# Designing a minibinder for an archaeal THUMP domain-containing protein

The target is a THUMP domain-containing protein from Archaea.

Target sequence: MDMSGLLITTARGEEFPGKFEAEEILASIGVEARVEETGIKGLLVVEIEKPIEAVRQVSQLVQEKPELFLHTKRYIPLERVVKTDIEDIKNAVEVLLPKIGEKETFRITVEKRHTTLHSRDVIESIAKIVDRKVDLKNPDWIVLIEIFGGRTGVSVIRPNEIVSAVKS

Starting binder: QLTRAEKAELVYDDILLVAVNTQKQIDAGIPHREELVASYGANKALMRQLDHLLASPEAVRAEFEKVVADLDRLAQ

Computed backbone of the complex, before any changes:
């Protein structure tokens, strides 16, 4: 695996202050990393080694100190970042598939930005290789596909492993 | 904010996932009748939602209908 990290969202136009906020949030949980703008509005990315652990710690921080989250909204774990290509995405899922127990359920979530790749092709490819029961409403696991231009993050996560510091 | 077309695409994805997954269970010889009937019912609700969103569902509908036909043969 070449890269793992987080995808971090902001409101449009808040990428610059969001970058520094995200770096401060990560520093407070002991992660020193440079958050980068992706060139996609409202979207930042950072390379880190343990994205799931980081998301759990950020989630706790949202609950304890929500006032720290002025610009950033979602912290999304990317367990593997690959080239935006069906075969590369499929292979990344195969590596992560053992996380899903034989009797556990899953769903697939594809979010795409700045790509001509059709989510249907991604869904079909992944569904063919995941021999687990689907539960759309209450899955044990989410196979998360986050496409951002020529890069795609692939994760297999619990439903509560995406941090949302949503302000209405 | 999702557009109507983006919402339809998400419903398409869910229908396709369920259809492909159900076909794999049938091919593997795992005939859990109650689960298959529930999956079929859930997919019919999703297909009605898709029609409302005005996506072009013909390819996904055809794939789903193939799965339903296979379920009927296995239920003998």
């Amino acid at each position: 695996m070449d890269m793992s990290g987080l995808l971090i969202t902001t409101a449009r136009g808040e990428e610059f202050p969001g970058k520094f906020e995200a770096e401060e949030i990560l520093a407070s949980i002991g992660v020193e990393a440079r958050v980068e703008e992706t060139g996609i509005k409202g979207l930042l990315v950072v390379e880190i080694e343990k994205p799931i652990e980081a998301v759990r710690q950020v989630s706790q921080l949202v609950q304890e100190k929500p006032e720290l989250f002025l610009h950033t909204k979602r912290y999304i774990p990317l367990e593997r970042v690959v080239k935006t290509d069906i075969e590369d995405i499929k292979n990344a899922v195969e590596v992560l598939l053992p996380k899903i127990g034989e009797k556990e359920t899953f769903r697939i979530t594809v979010e795409k930005r700045h790509t001509t790749l059709h989510s249907r092709d991604v869904i079909e490819s992944i569904a063919k290789i995941v021999d687990r029961k689907v539960d759309l409403k209450n899955p044990d696991w989410i196979v998360l596909i986050e496409i951002f231009g020529g890069r795609t993050g692939v994760s297999v996560i619990r439903p509560n492993e995406i941090v949302s510091a949503v302000k209405s | 904010q999702l557009t109507r077309a983006e919402k339809a695409e998400l419903v398409y994805d869910d229908i396709l996932l369920v259809a492909v997954n159900t076909q794999k269970q049938i091919d593997a010889g795992i005939p859990h009748r109650e689960e298959l009937v529930a999956s079929y019912g859930a997919n019919k609700a999703l297909m009605r939602q898709l029609d409302h969103l005005l996506a072009s569902p013909e390819a996904v509908r055809a794939e789903f209908e193939k799965v339903v036909a296979d379920l009927d043969r296995l239920a003998q």

All structures and outcomes here are computed, and none comes from measurement.

## The first helix and its polar partners

If Asp13Trp were made, would you expect a stronger or weaker binder? Weaker, by prediction. Asp13, on the binder's first helix, hydrogen-bonds to target Ser119 and rests against target Ile123. The variant cannot be placed reliably on the target, so we can only infer that the bulky indole is a poor substitute for a short polar group. The starting design remains the running best.

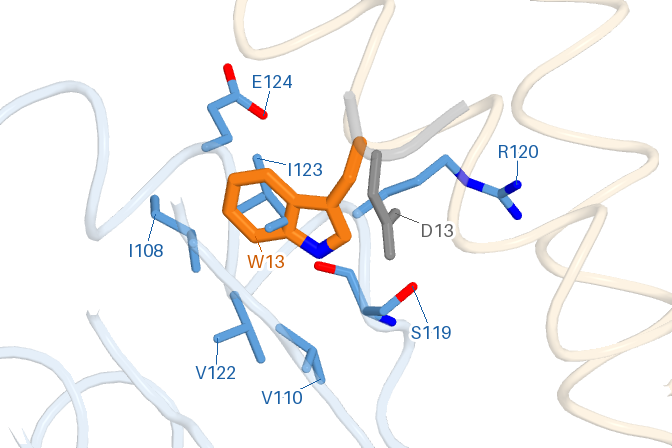
Asp13Trp laid onto the earlier design's pose, with the old side chain gray, the new one orange and target residues, including Ser119 and Ile123, blue. Dashes in these pictures mark polar contacts in a single prediction; the description keeps to bonds found in a majority of the models.

Would you agree that the Leu10Lys/Tyr12Gln candidate binds better than the running best? Yes, it is predicted to, and both mutations are carried forward. Binder Leu10 only grazes target Val110, whereas lysine hydrogen-bonds to that residue's backbone and forms a salt bridge with target Glu111. Binder Gln12 gives up the tyrosine's packing against target Arg120, while binder Lys24 gains a hydrogen bond to the backbone of target Ala127. The new polar contacts may outweigh the lost packing.

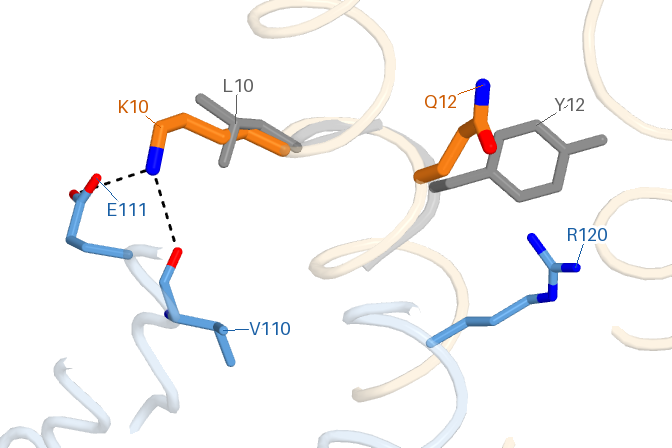
Leu10Lys/Tyr12Gln with target Val110, Glu111 and Arg120.

Is Glu9Arg/Leu17Phe worth pursuing for binding? No, its predicted binding is far worse. Binder Glu9 pairs with target Lys112 and hydrogen-bonds to target Ser119, and binder Leu17 nestles among target Phe106, Arg107, Ile108, Ala127 and Val134. No trustworthy arrangement emerges for the variant. Arginine could repel the target's lysine and phenylalanine could overfill the pocket, but their shares cannot be separated.

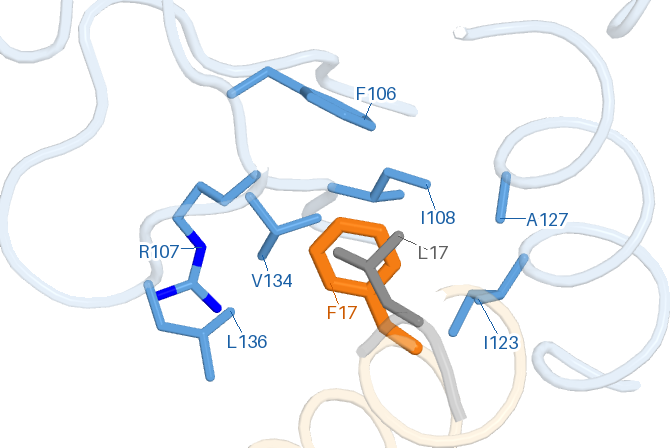
Leu17Phe among target Phe106, Arg107, Ile108, Ala127 and Val134.

Could Gln12Tyr/Leu16Val/Asn21Glu cost the binder some of its grip? Yes, the modelled grip loosens. In the running best, Leu16 lies against target Arg120 and Ile123, while Asn21 hydrogen-bonds to the backbone of target Arg132 and touches target Val134. The variant's placement is too uncertain to read new contacts from. Valine has less reach than leucine, and glutamate lacks asparagine's hydrogen-bond donor, so either could contribute.

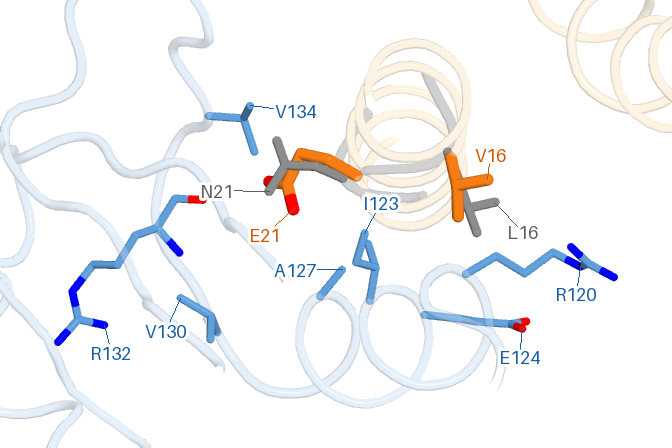
Leu16Val/Asn21Glu near target Arg120, Ile123, Arg132 and Val134.

Is Asn21Glu alone deleterious to binding? Yes, it is predicted to be. Binder Glu21 packs against target Lys133 and Val134, and its hydrogen bond goes to the backbone of Val134 instead of Arg132. Binder Lys24 gains a bond to the backbone of target Val130 but loses its packing on target Lys128 and its salt bridge to target Asp131. The longer, charged side chain seems to unsettle the fit along this target loop.

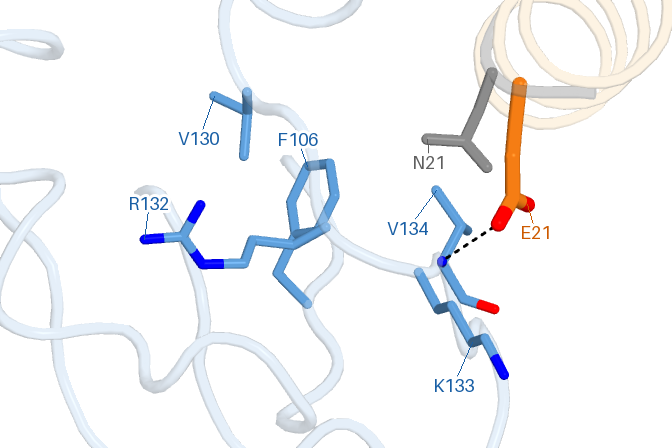
Asn21Glu beside target Arg132, Lys133 and Val134.

With Asp13His/Asp14Tyr, would you call the result a stronger or weaker binder? Far weaker, as computed. The mutations remove the carboxylates that link binder Asp13 to target Ser119 and binder Asp14 to target Arg107. Asp14 also leans on target Leu136. The variant yields no dependable complex, but two rings in place of two short acids plausibly bring crowding along with the loss of charge pairing.

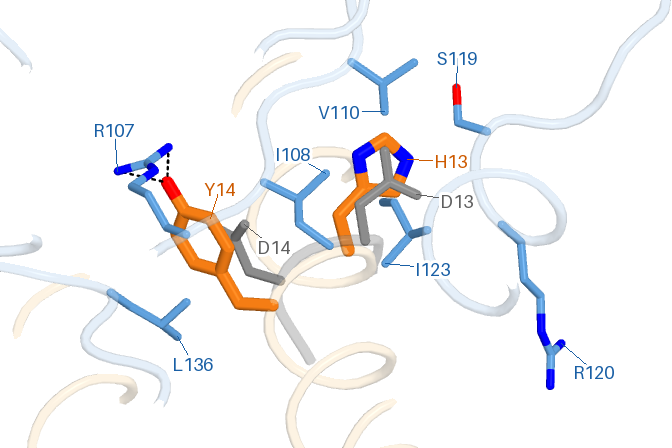
Asp13His/Asp14Tyr with target Arg107, Ser119, Ile123 and Leu136.

## The supporting helices and the central contacts

Ile15Ala/Asn43Leu/Ala45Ser makes a better binder than the running best: agree or disagree? Agree; predicted binding improves, and all three mutations are kept. Binder position 15 is on the first helix and positions 43 and 45 are on the second. None has a lasting contact with the target before or after, so the contacts do not explain the gain.

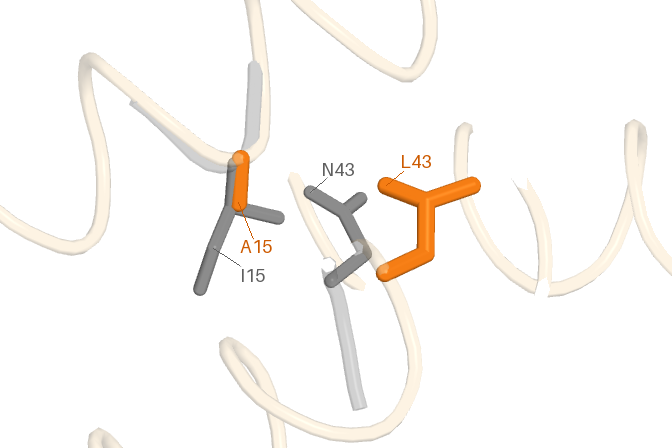
Ile15Ala/Asn43Leu, with no target residue close enough to be drawn.

Does Glu35Asp/Leu46Pro deserve pursuing for binding? No, it is expected to bind worse. On the binder's second helix, Asp35 forms a salt bridge with target Lys133, which Glu35 only brushes in the running best. Binder Asp13 also gains packing on target Ser119. However, Pro46 keeps little of the leucine's contact with target Leu136. Proline lacks the backbone NH that a helix relies on, so a distorted helix may cancel those gains.

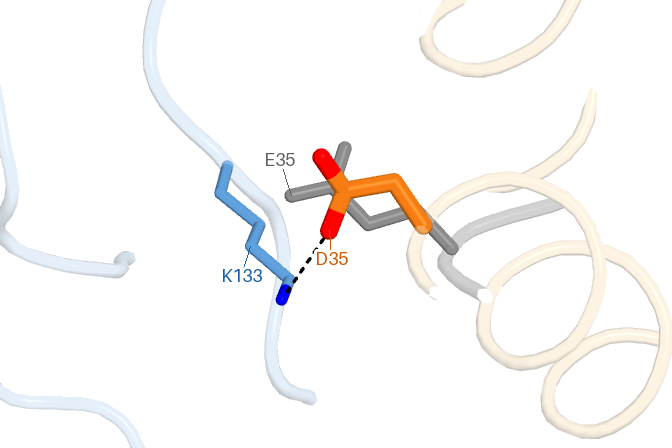
Glu35Asp beside target Lys133.

Might Asp13Asn/Glu35Tyr/Ala59Ile loosen the binder's grip? No, the predicted grip stays about as before, and the running best is unchanged. Binder Asn13 preserves the hydrogen bond to target Ser119 and the contact with target Ile123, suggesting that size and polarity matter more here than charge. Binder Tyr35 lies against target Lys133 and bonds to the backbone of target Val134, while binder Leu46 loses its packing on target Leu136. On the third helix, Ile59 hardly reaches target Arg120, just like alanine.

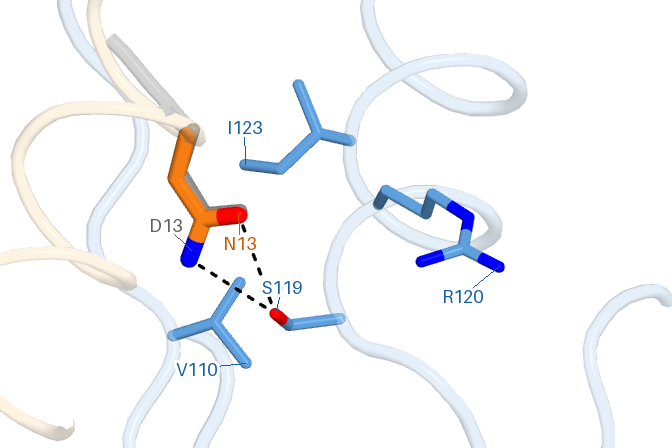
Asp13Asn near target Ser119, Arg120 and Ile123.

Is Asp13Leu/Asp14Ala/Asn21Asp harmful to binding? Yes, severely so in the prediction. Binder Leu13 packs against target Ser119, Arg120 and Ile123 but loses the hydrogen bond. Binder Ala14 still touches target Leu136 but cannot pair with target Arg107, and binder Asp21 keeps target Val134 without the bond to target Arg132. Binder Glu9 also lets go of target Lys112 and Ser119, as binder Leu17 does of target Phe106. Packing apparently cannot replace this polar network.

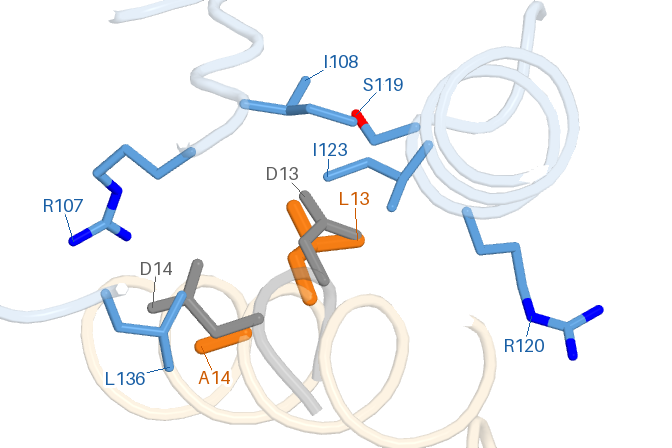
Asp13Leu/Asp14Ala with target Arg107, Ser119, Ile123 and Leu136.

## Along the target helix and into its loop

If Gln12Tyr were made by itself, would the binder be stronger or weaker? Stronger, the prediction says, and the tyrosine is kept. Binder Gln12 has no persistent partner, whereas the restored ring packs against target Arg120, a favorable pairing of flat groups. Binder Leu46 loses its packing on target Leu136 without erasing the gain. In hindsight, Leu10Lys probably drove the improvement when it came together with Tyr12Gln.

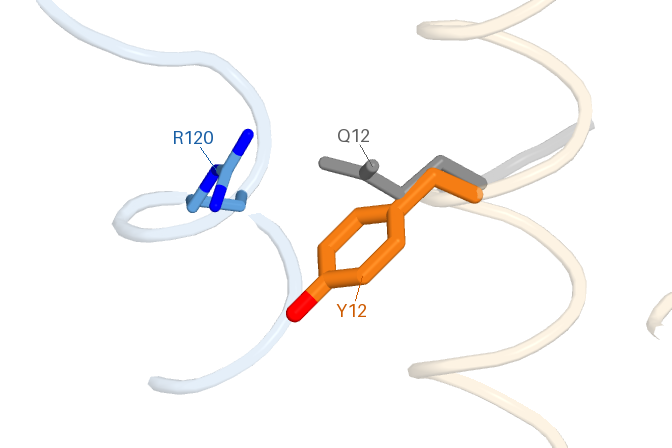
Gln12Tyr beside target Arg120.

Would you agree that Leu16Tyr/Asn21Met outdoes the running best? No, its computed binding is worse. Binder Tyr16 retains target Arg120 and Ile123 and adds packing and a hydrogen bond with target Glu124. Binder Met21 touches target Phe106, Ala127 and Val134 but forfeits the bond to target Arg132.

Nearby, binder Leu17 trades target Ala127 for Ile123, binder Phe64 replaces Val18 against target Leu136, and binder Lys24 loses its bond to the backbone of target Lys128. The lost backbone bonds may be worth more than the added packing.

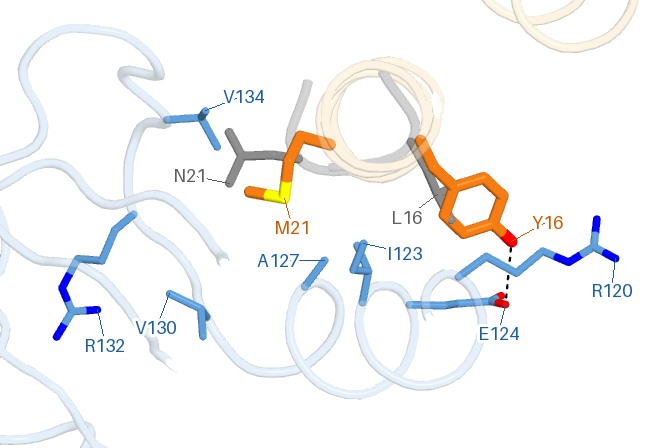
Leu16Tyr/Asn21Met with target Arg120, Glu124, Arg132 and Val134.

Is the Leu16Glu/Lys24Leu candidate worth pursuing? Yes, it is predicted to bind better and becomes the running best. Binder Glu16 keeps target Ile123 and shifts from target Arg120 to Glu124, close to a like charge. Binder Leu24 stays against target Lys128 but gives up the backbone bonds to target Ala127 and Lys128 and the salt bridge to target Asp131.

Those changes look costly, but binder Val20 gains packing on target Glu124 and Lys128, and binder Asp51 forms a salt bridge with target Arg120. The benefit may lie in this wider adjustment, and neither mutation can take the credit alone.

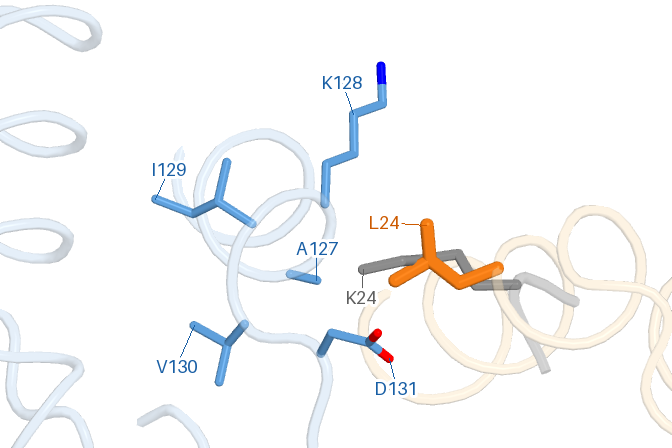
Lys24Leu near target Ala127, Lys128 and Asp131.

Could Asn21Glu cost this running best some of its grip? Yes, the modelled grip slackens. Binder Glu21 still touches target Val134 and again bonds to its backbone in place of target Arg132's. Binder Glu16 moves from target Glu124 to Arg120, binder Leu17 loses target Ala127, and binder Val20 loses target Lys128. The same result in two settings suggests that this loop prefers the shorter, neutral amide.

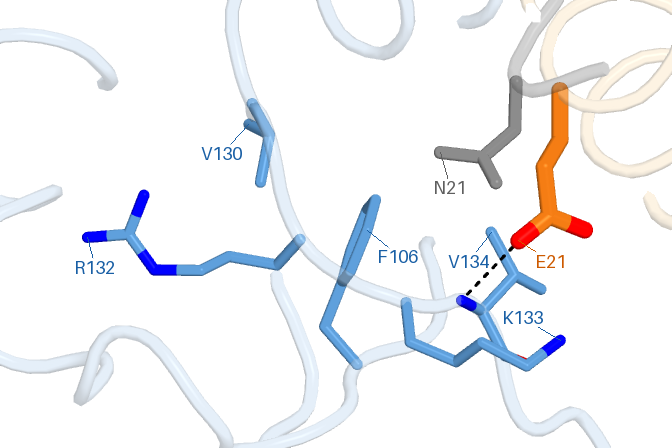
Asn21Glu with target Phe106, Arg132 and Val134.

Is Asp13Glu/Val20Ile/Phe64Ile deleterious to binding? Yes, and the predicted loss is large. Binder Glu13 and Ile20 keep their predecessors' partners, while Ile64 on the third helix scarcely meets target Leu136, where phenylalanine packs. Binder Tyr12 loses a hydrogen bond to target Arg120, binder Glu16 swaps target Glu124 for Arg120, and binder Lys10 regains a bond to the backbone of target Val110. These modest shifts hardly explain so large a drop; extra bulk at binder positions 13 and 20, or the missing ring, may contribute.

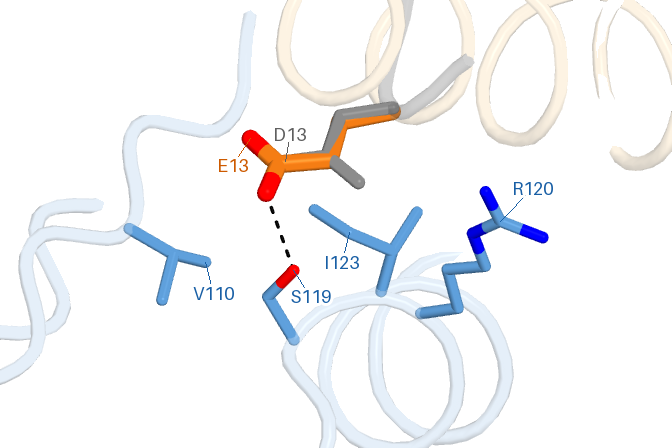
Asp13Glu near target Val110, Ser119 and Ile123.

Would Glu16Val/Asn21Glu/Leu24Lys give a stronger or weaker binder? Far weaker, by prediction. Binder Val16 keeps target Ile123 but not Glu124, and binder Glu21 rests on target Val134 with no backbone hydrogen bond. Binder Lys24 still packs on target Lys128 and bonds to the backbone of target Ala127, without recovering its earlier salt bridge. The result fits the other Asn21Glu candidates, though undoing the favorable Glu16 and Leu24 pair probably adds to the damage.

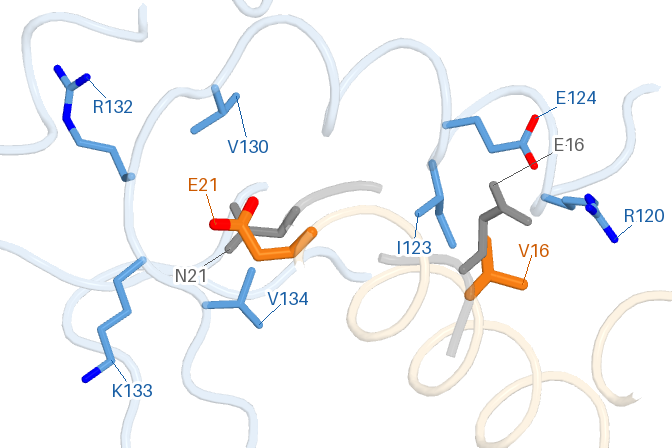
Glu16Val/Asn21Glu with target Ile123, Glu124, Arg132 and Val134.

## The whole interface

The best design overall carries Leu10Lys/Ile15Ala/Leu16Glu/Lys24Leu/Asn43Leu/Ala45Ser, with Tyr12 restored. It is predicted to bind far better than the start, and its interface is modelled with confidence.

Final binder: QLTRAEKAEKVYDDAELVAVNTQLQIDAGIPHREELVASYGALKSLMRQLDHLLASPEAVRAEFEKVVADLDRLAQ

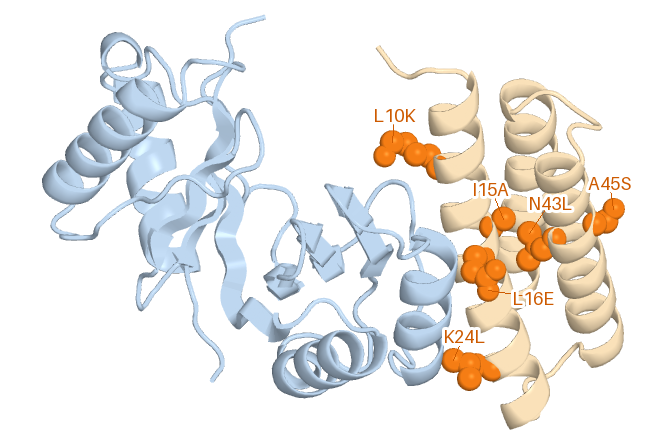
The final complex, with the target pale blue, the binder pale orange and the side chains that differ from the start as orange spheres.

The predictions favor a binder whose first helix carries most of the interface. Its polar side chains complement the target: Glu9 meets target Lys112, Lys10 meets target Glu111, and Asp14 meets target Arg107. Position 13 suits a short hydrogen-bonding residue for target Ser119, either aspartate or apparently asparagine, and position 21 suits asparagine for the backbone of target Arg132.

For packing, they favor Tyr12 against target Arg120, Leu17 in the pocket by target Phe106 and Ile108, Val20 along the target helix, and Val18 and Phe64 against target Leu136. Binder Glu16 and Leu24 are favored as a pair, accompanied by a salt bridge from binder Asp51 to target Arg120.

The clearest things to avoid in the binder are glutamate at position 21 and tryptophan at 13. Combined mutations also argue, less directly, against reversing the charge at 9, removing the acid at 14, enlarging Leu17, shrinking Phe64 or placing proline in the second helix.